The target is kynurenine formamidase from Paracidovorax citrulli.

Target sequence: MTTPRMLWDISAPVHAGSPVFPGDTPYSQQWCATIGPQCPVNVSALAMSPHVGTHADAPLHYDPQGATIGDVPLDAFIGPCRVIHAIGRGPLVAWEHIAHALGADRPALPQRVLVRTYERMPLDRWDAALAAYAPDTIERLADLGVVLVGIDTASIDPADSKSLDSHQVIRRRGLRVLENLVLDEVPEGDYELIALPLKLTTADASPVRAVLRTPA

Starting minibinder: VMDEELARNVYENLREALDAGFMADFKPSPPFLDQVAELARRGGLDREIARRLREAVRRARPEAGPDQREAYARLEEALER

A model of the two together, with the target as the first chain:
Amino acid sequence: MTTPRMLWDISAPVHAGSPVFPGDTPYSQQWCATIGPQCPVNVSALAMSPHVGTHADAPLHYDPQGATIGDVPLDAFIGPCRVIHAIGRGPLVAWEHIAHALGADRPALPQRVLVRTYERMPLDRWDAALAAYAPDTIERLADLGVVLVGIDTASIDPADSKSLDSHQVIRRRGLRVLENLVLDEVPEGDYELIALPLKLTTADASPVRAVLRTPA
Amino acid sequence: VMDEELARNVYENLREALDAGFMADFKPSPPFLDQVAELARRGGLDREIARRLREAVRRARPEAGPDQREAYARLEEALER
């Protein structure tokens, strides 16, 4: 017996109007060739921060000696994950905001956890009041064997943070991070995550096409 | 090429960066500074934003690295017109 596999595209659209961390590089595009009588192809060139839209951070983003996104092993970016709702919880998602999904009466916690903080993600503006993870929340998830955390906001640290305390927990514990996920229509529960970064061998992050699908 | 959608995004990003103090705290990217310069050349900055930007650049430029310093110079030139 097979259940139809449902698929959720949990990726933000990226275009010239997509919000970006203030002062960073928005998406832009130039057409190098366009289809016409003398040209059979459309070809463009793109420029953007690798942190625009749904993306994976590399250790290099927060560690001067860290691996680039192209050198990070892929295991964390594909496999079982849990989506936990902490809608409207902020400015920091604390342990008590996610504890309801972690009890002994639940299936064993997968190694990947994604937190939804928006009822409806703002896809067309920068949200300076974005919810972030409390550093202790990440510490405790790592203690439970989590290897990847994700969030539907632009950062796991507050927008005005200068110390990046949650990124430093990620660095020290060896976790991976997904940011700018779109979780608006995703029920709480367990899924298979697929969110492989591009093999950009010198970069500090990669855009990803992140999806969730029903477990096999 | 900067279309209307990108121009609006660059303007709003600049406003957010100025409001948050990020021009000093989180050193803007050289590509972003060049986009702001292009927006300025097109007359896309009102007087208040242009004034705040001039002051922010004046304060930030002495601490800028080589690539940022070059981008700031191009931006300052665009603001003089």

All structures and outcomes here are computed predictions, untested by experiment.

## Serine at 32

What happens with serine in place of the binder's Phe32, which rests against target Gly23?

Predicted affinity decreases sharply from the starting design, our first baseline. The mutant cannot be reliably placed on the target, suggesting that the large ring supports the interface or the binder's fold.

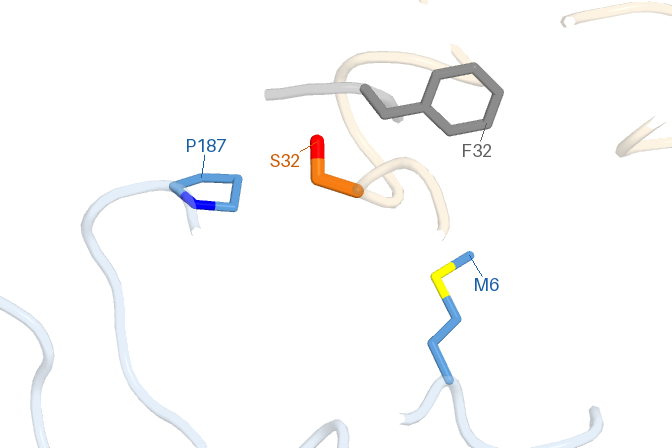
Serine (orange) in place of Phe32 (gray), with the old binder overlaid on the new pose and target Met6 and Pro187 in blue. The close-ups each come from a single predicted structure, whose polar contacts are dashed; the description keeps to bonds found in a majority of the models.

## Valine at 6

The binder's Leu6, in the first helix, touches target Ala16 and Pro26. Can valine stand in for it?

The mutant is far inferior by the score. Valine reaches only Ala16, and binder Glu5 loses its hydrogen bonds to target His15 and Gly17. The side chain is probably too short.

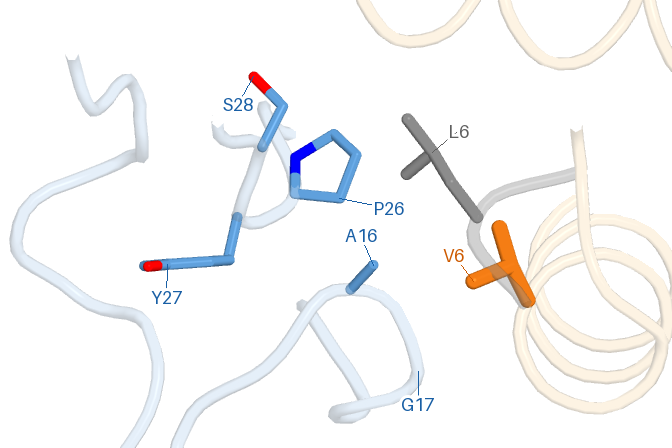
Valine in place of Leu6, with target Ala16, Gly17 and Pro26.

## Isoleucine at 28

How about isoleucine in place of Pro28, a binder loop residue lying against target Gly23?

It underperforms in silico. Isoleucine only grazes Gly23, and binder Asn13 loses its hydrogen bond to target Val20. Proline's rigidity may help shape the loop.

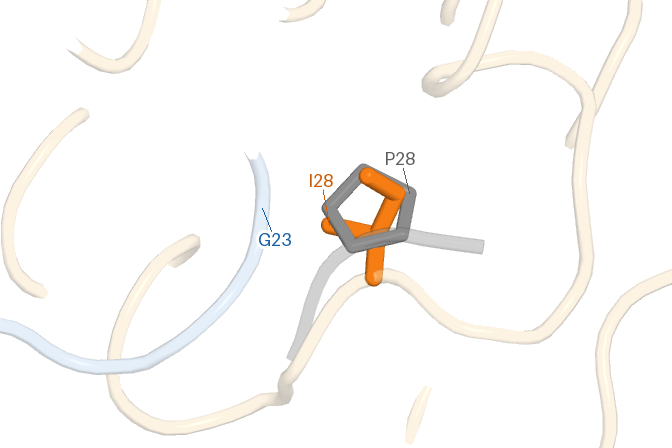
Isoleucine in place of Pro28, with target Gly23.

## Phenylalanine at 35

Gln35, in the binder's second helix, just brushes target Pro26 and Ser28. What does phenylalanine do in its place?

The edit is predicted to weaken binding. The ring meets target Thr25 and Pro26, but the first helix's contacts shift, perhaps to accommodate its bulk.

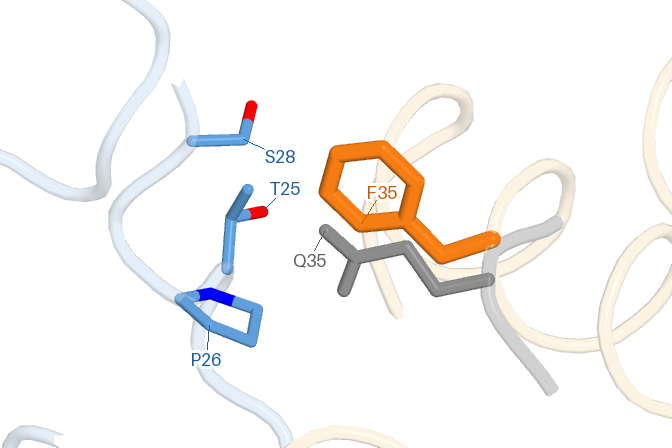
Phenylalanine in place of Gln35, with target Thr25, Pro26 and Ser28.

## Glutamate at 35

And glutamate in place of the same lightly engaged Gln35?

Predicted affinity decreases. Glutamate skims only target Ser28, and its charge may be unwelcome near the target's nonpolar Pro26.

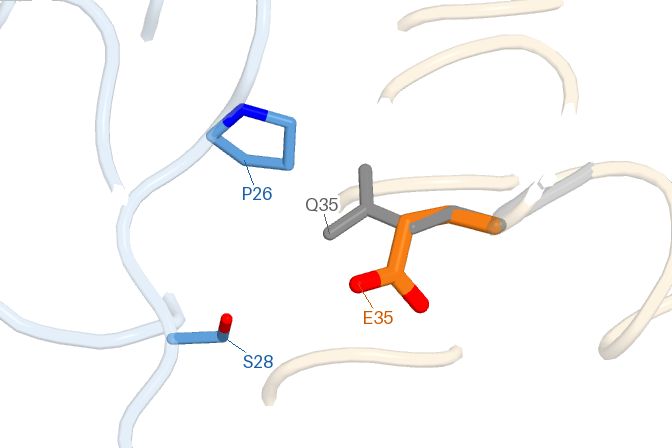
Glutamate in place of Gln35, with target Pro26 and Ser28.

## Glutamine at 9

The binder's Asn9, in the first helix, hydrogen-bonds to the backbone of target Ala16 and Ser18 and touches Gly17. What if glutamine takes its place?

The mutant is expected to be a much weaker binder, and its position on the target becomes uncertain. The extra carbon likely pushes the amide out of register with its backbone partners.

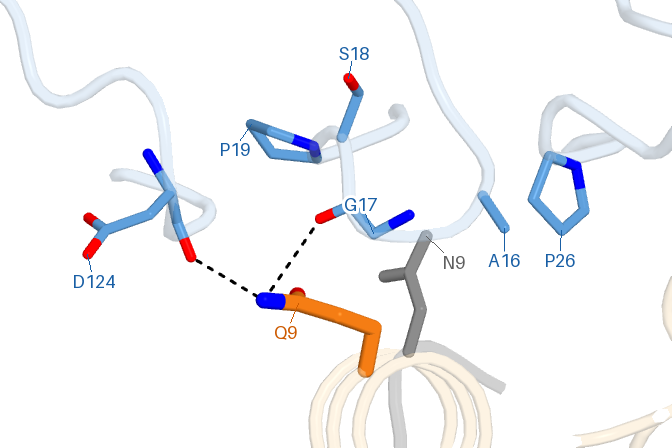
Glutamine in place of Asn9, with target Ala16, Gly17 and Ser18.

## Methionine at 35

What comes of methionine in place of the binder's Gln35, which hardly reaches target Pro26 and Ser28?

Predicted affinity increases, and this mutant becomes the baseline. Methionine settles against Pro26, though binder Phe26 leaves target Phe21. A flexible, nonpolar chain may suit the proline ring without phenylalanine's bulk or glutamate's charge.

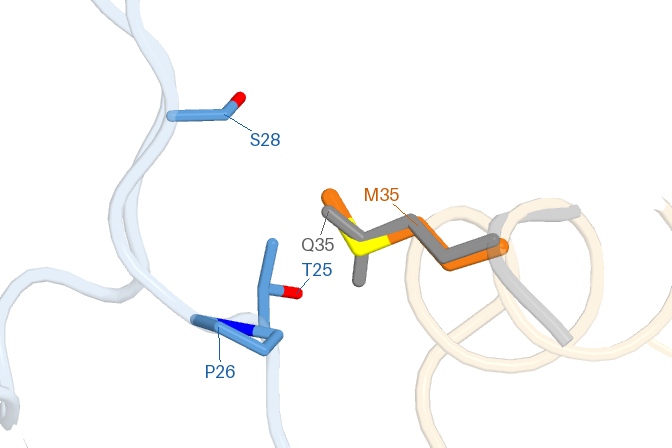
Methionine in place of Gln35, with target Thr25, Pro26 and Ser28.

## Alanine at 26

In the binder's loop, Phe26 now only grazes target Ala159, Ser161 and Lys162. How does alanine fare in its place?

Predicted affinity is about the same, and the baseline stays. Alanine makes no lasting contact, and binder Asp25 loses its salt bridge to target Lys162, so neither ring nor bridge appears essential.

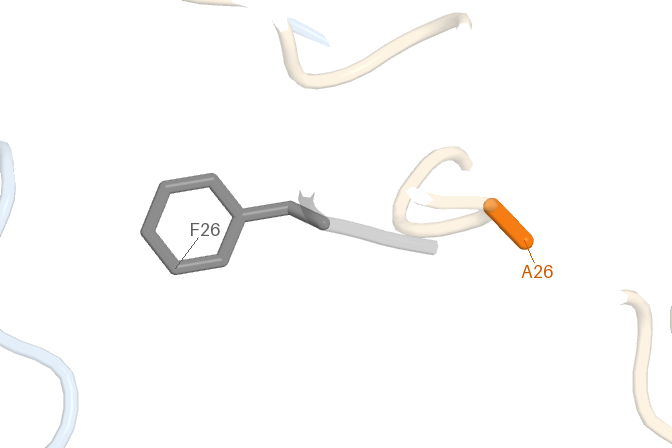
Alanine in place of Phe26, with the old binder overlaid on the new pose and no target residue near enough to draw.

## Serine at 28

Can serine serve in place of the binder's Pro28, against target Gly23?

This mutant is inferior by the score. Like isoleucine, serine scarcely meets Gly23, which again suggests that the loop benefits from proline's constrained backbone.

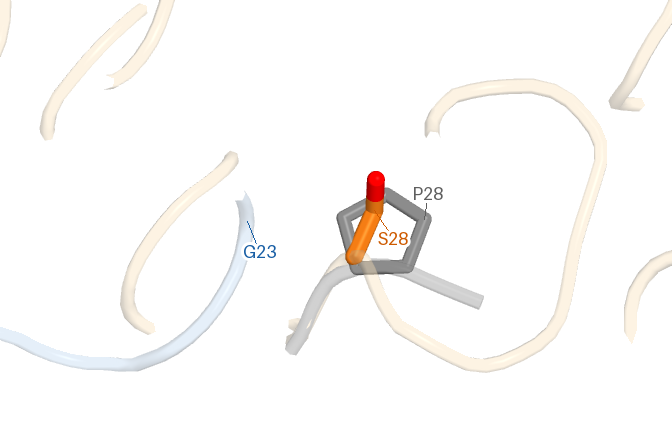
Serine in place of Pro28, with target Gly23.

## Tyrosine at 29

Ser29, in the binder's loop, hydrogen-bonds to target Thr25 and, backbone to backbone, to Gly23. What follows from tyrosine in its place?

The edit is predicted to weaken binding greatly. Tyrosine leans on Thr25 but makes neither hydrogen bond. Its ring probably keeps the loop from seating closely.

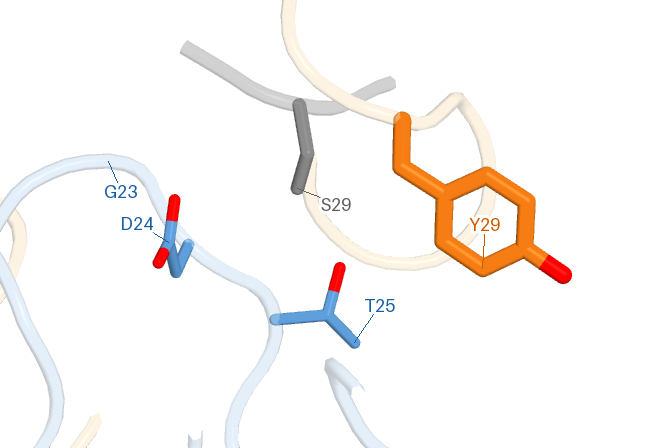
Tyrosine in place of Ser29, with target Gly23, Asp24 and Thr25.

## Edits at 6, 22 and 28

What if the binder has tyrosine in place of Leu6, tryptophan in place of Phe22 and glutamine in place of Pro28? The leucine touches target Ala16 and Pro26; the phenylalanine, target Phe21, Pro22 and Asp160; and the proline, target Gly23.

The mutant underperforms by a wide margin in silico, with no dependable bound arrangement. Earlier results cast suspicion on positions 6 and 28, but no single edit can be blamed.

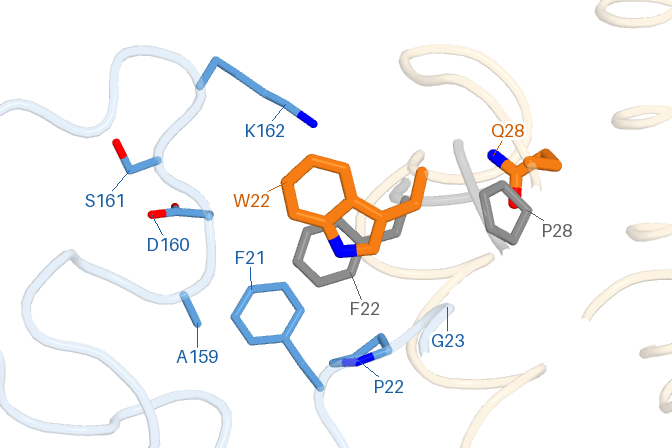
Tryptophan in place of Phe22 and glutamine in place of Pro28, with target Phe21, Pro22, Gly23 and Asp160.

## Histidine at 32

How does another ring, histidine, do in place of the binder's Phe32, against target Gly23?

Predicted affinity decreases steeply, and no clear placement emerges. Together with the serine mutant, this suggests that the position needs a large hydrophobic side chain.

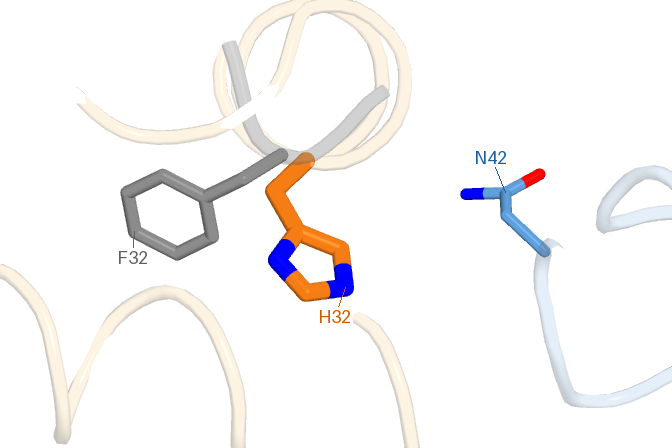
Histidine in place of Phe32, with the old binder overlaid on the new pose and target Asn42.

## Arginine at 27

Lys27, in the binder's loop, has no consistent partner on the target. Does arginine in its place change anything?

The mutant is slightly superior by the score and becomes the baseline. Arginine hydrogen-bonds to the backbone of target Ser161, which may explain the small gain.

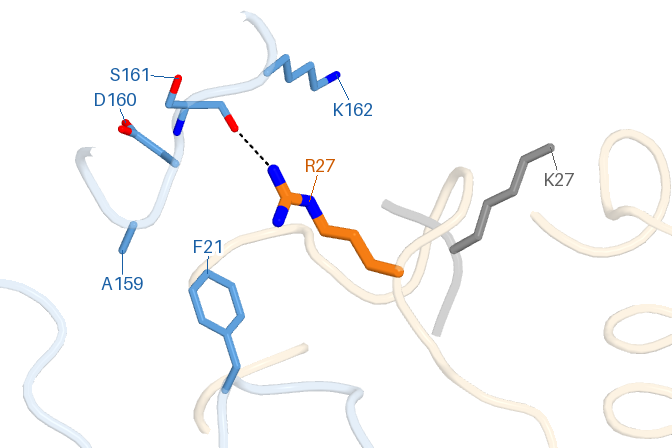
Arginine in place of Lys27, with target Phe21, Ser161 and Lys162.

## Edits at 22, 26 and 67

What about alanine in place of Phe22, tyrosine in place of Phe26 and phenylalanine in place of Asp67? Of these binder loop residues, only Phe22 steadily touches the target, at Phe21, Pro22 and Asp160.

Together they are predicted to strengthen binding slightly, and all three join the baseline. Ala22 merely brushes target Pro22, and the other two make no lasting contact. Binder Asn13 gains a hydrogen bond to the backbone of target Phe21, while binder Arg27 loses its bond and sits near the target's similarly charged Lys162. These contacts do not clearly explain the gain.

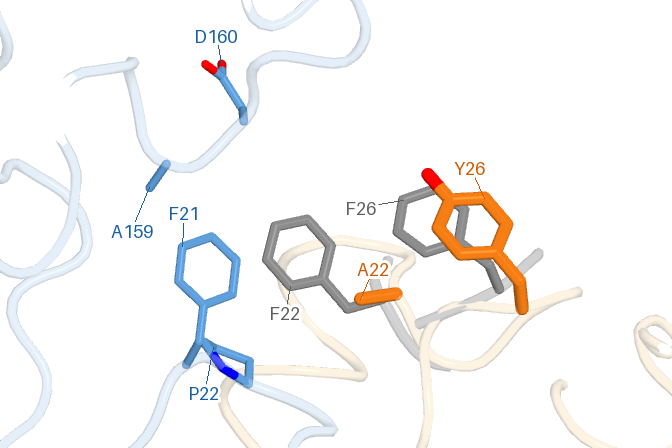
Alanine in place of Phe22 and tyrosine in place of Phe26, with target Phe21, Pro22 and Asp160.

## Tryptophan at 17

Ala17, in the binder's first helix, sits against target Pro22. What does tryptophan bring in its place?

The mutant is expected to be a slightly weaker binder, so alanine stays. Tryptophan still touches only Pro22, and the binder's loop regains some contacts, leaving the dip unexplained.

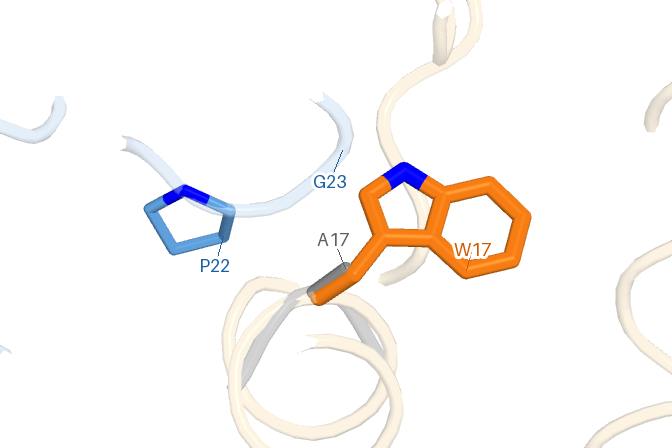
Tryptophan in place of Ala17, with target Pro22 and Gly23.

## What the target wants

The best design carries Ala22, Tyr26, Arg27, Met35 and Phe67. It far outperforms the start in silico, with a confidently predicted interface.

Final sequence: VMDEELARNVYENLREALDAGAMADYRPSPPFLDMVAELARRGGLDREIARRLREAVRRARPEAGPFQREAYARLEEALER

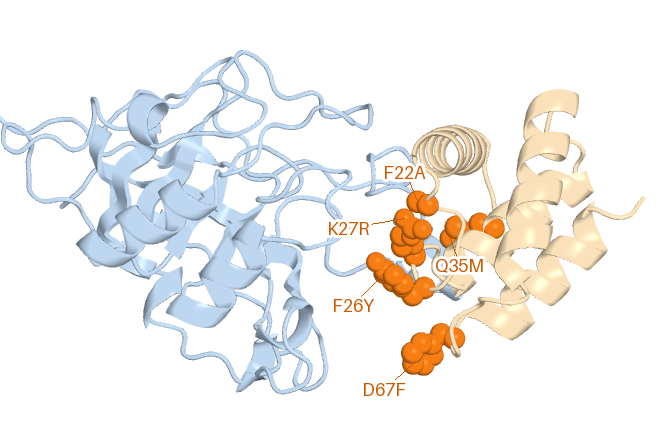
The final complex, with the target pale blue, the binder pale orange and the changed side chains as orange spheres.

The predictions favor a binder that follows the target's loop from His15 to Pro26, hydrogen-bonding to its backbone. On the binder, Glu5, Asn9, Asn13 and Ser29 supply those bonds, and positions 9 and 29 appear to need short polar side chains.

Around them, the predictions favor well-fitted nonpolar residues: binder Leu6 against target Ala16 and Pro26, binder Phe32 against target Gly23, and a flexible binder Met35 against target Pro26. Proline is preferred at binder position 28, while the rings at 22 and 26 look dispensable.

They argue against shortening the binder's Leu6, lengthening Asn9, enlarging Ser29, making position 32 polar, or putting phenylalanine or glutamate at 35.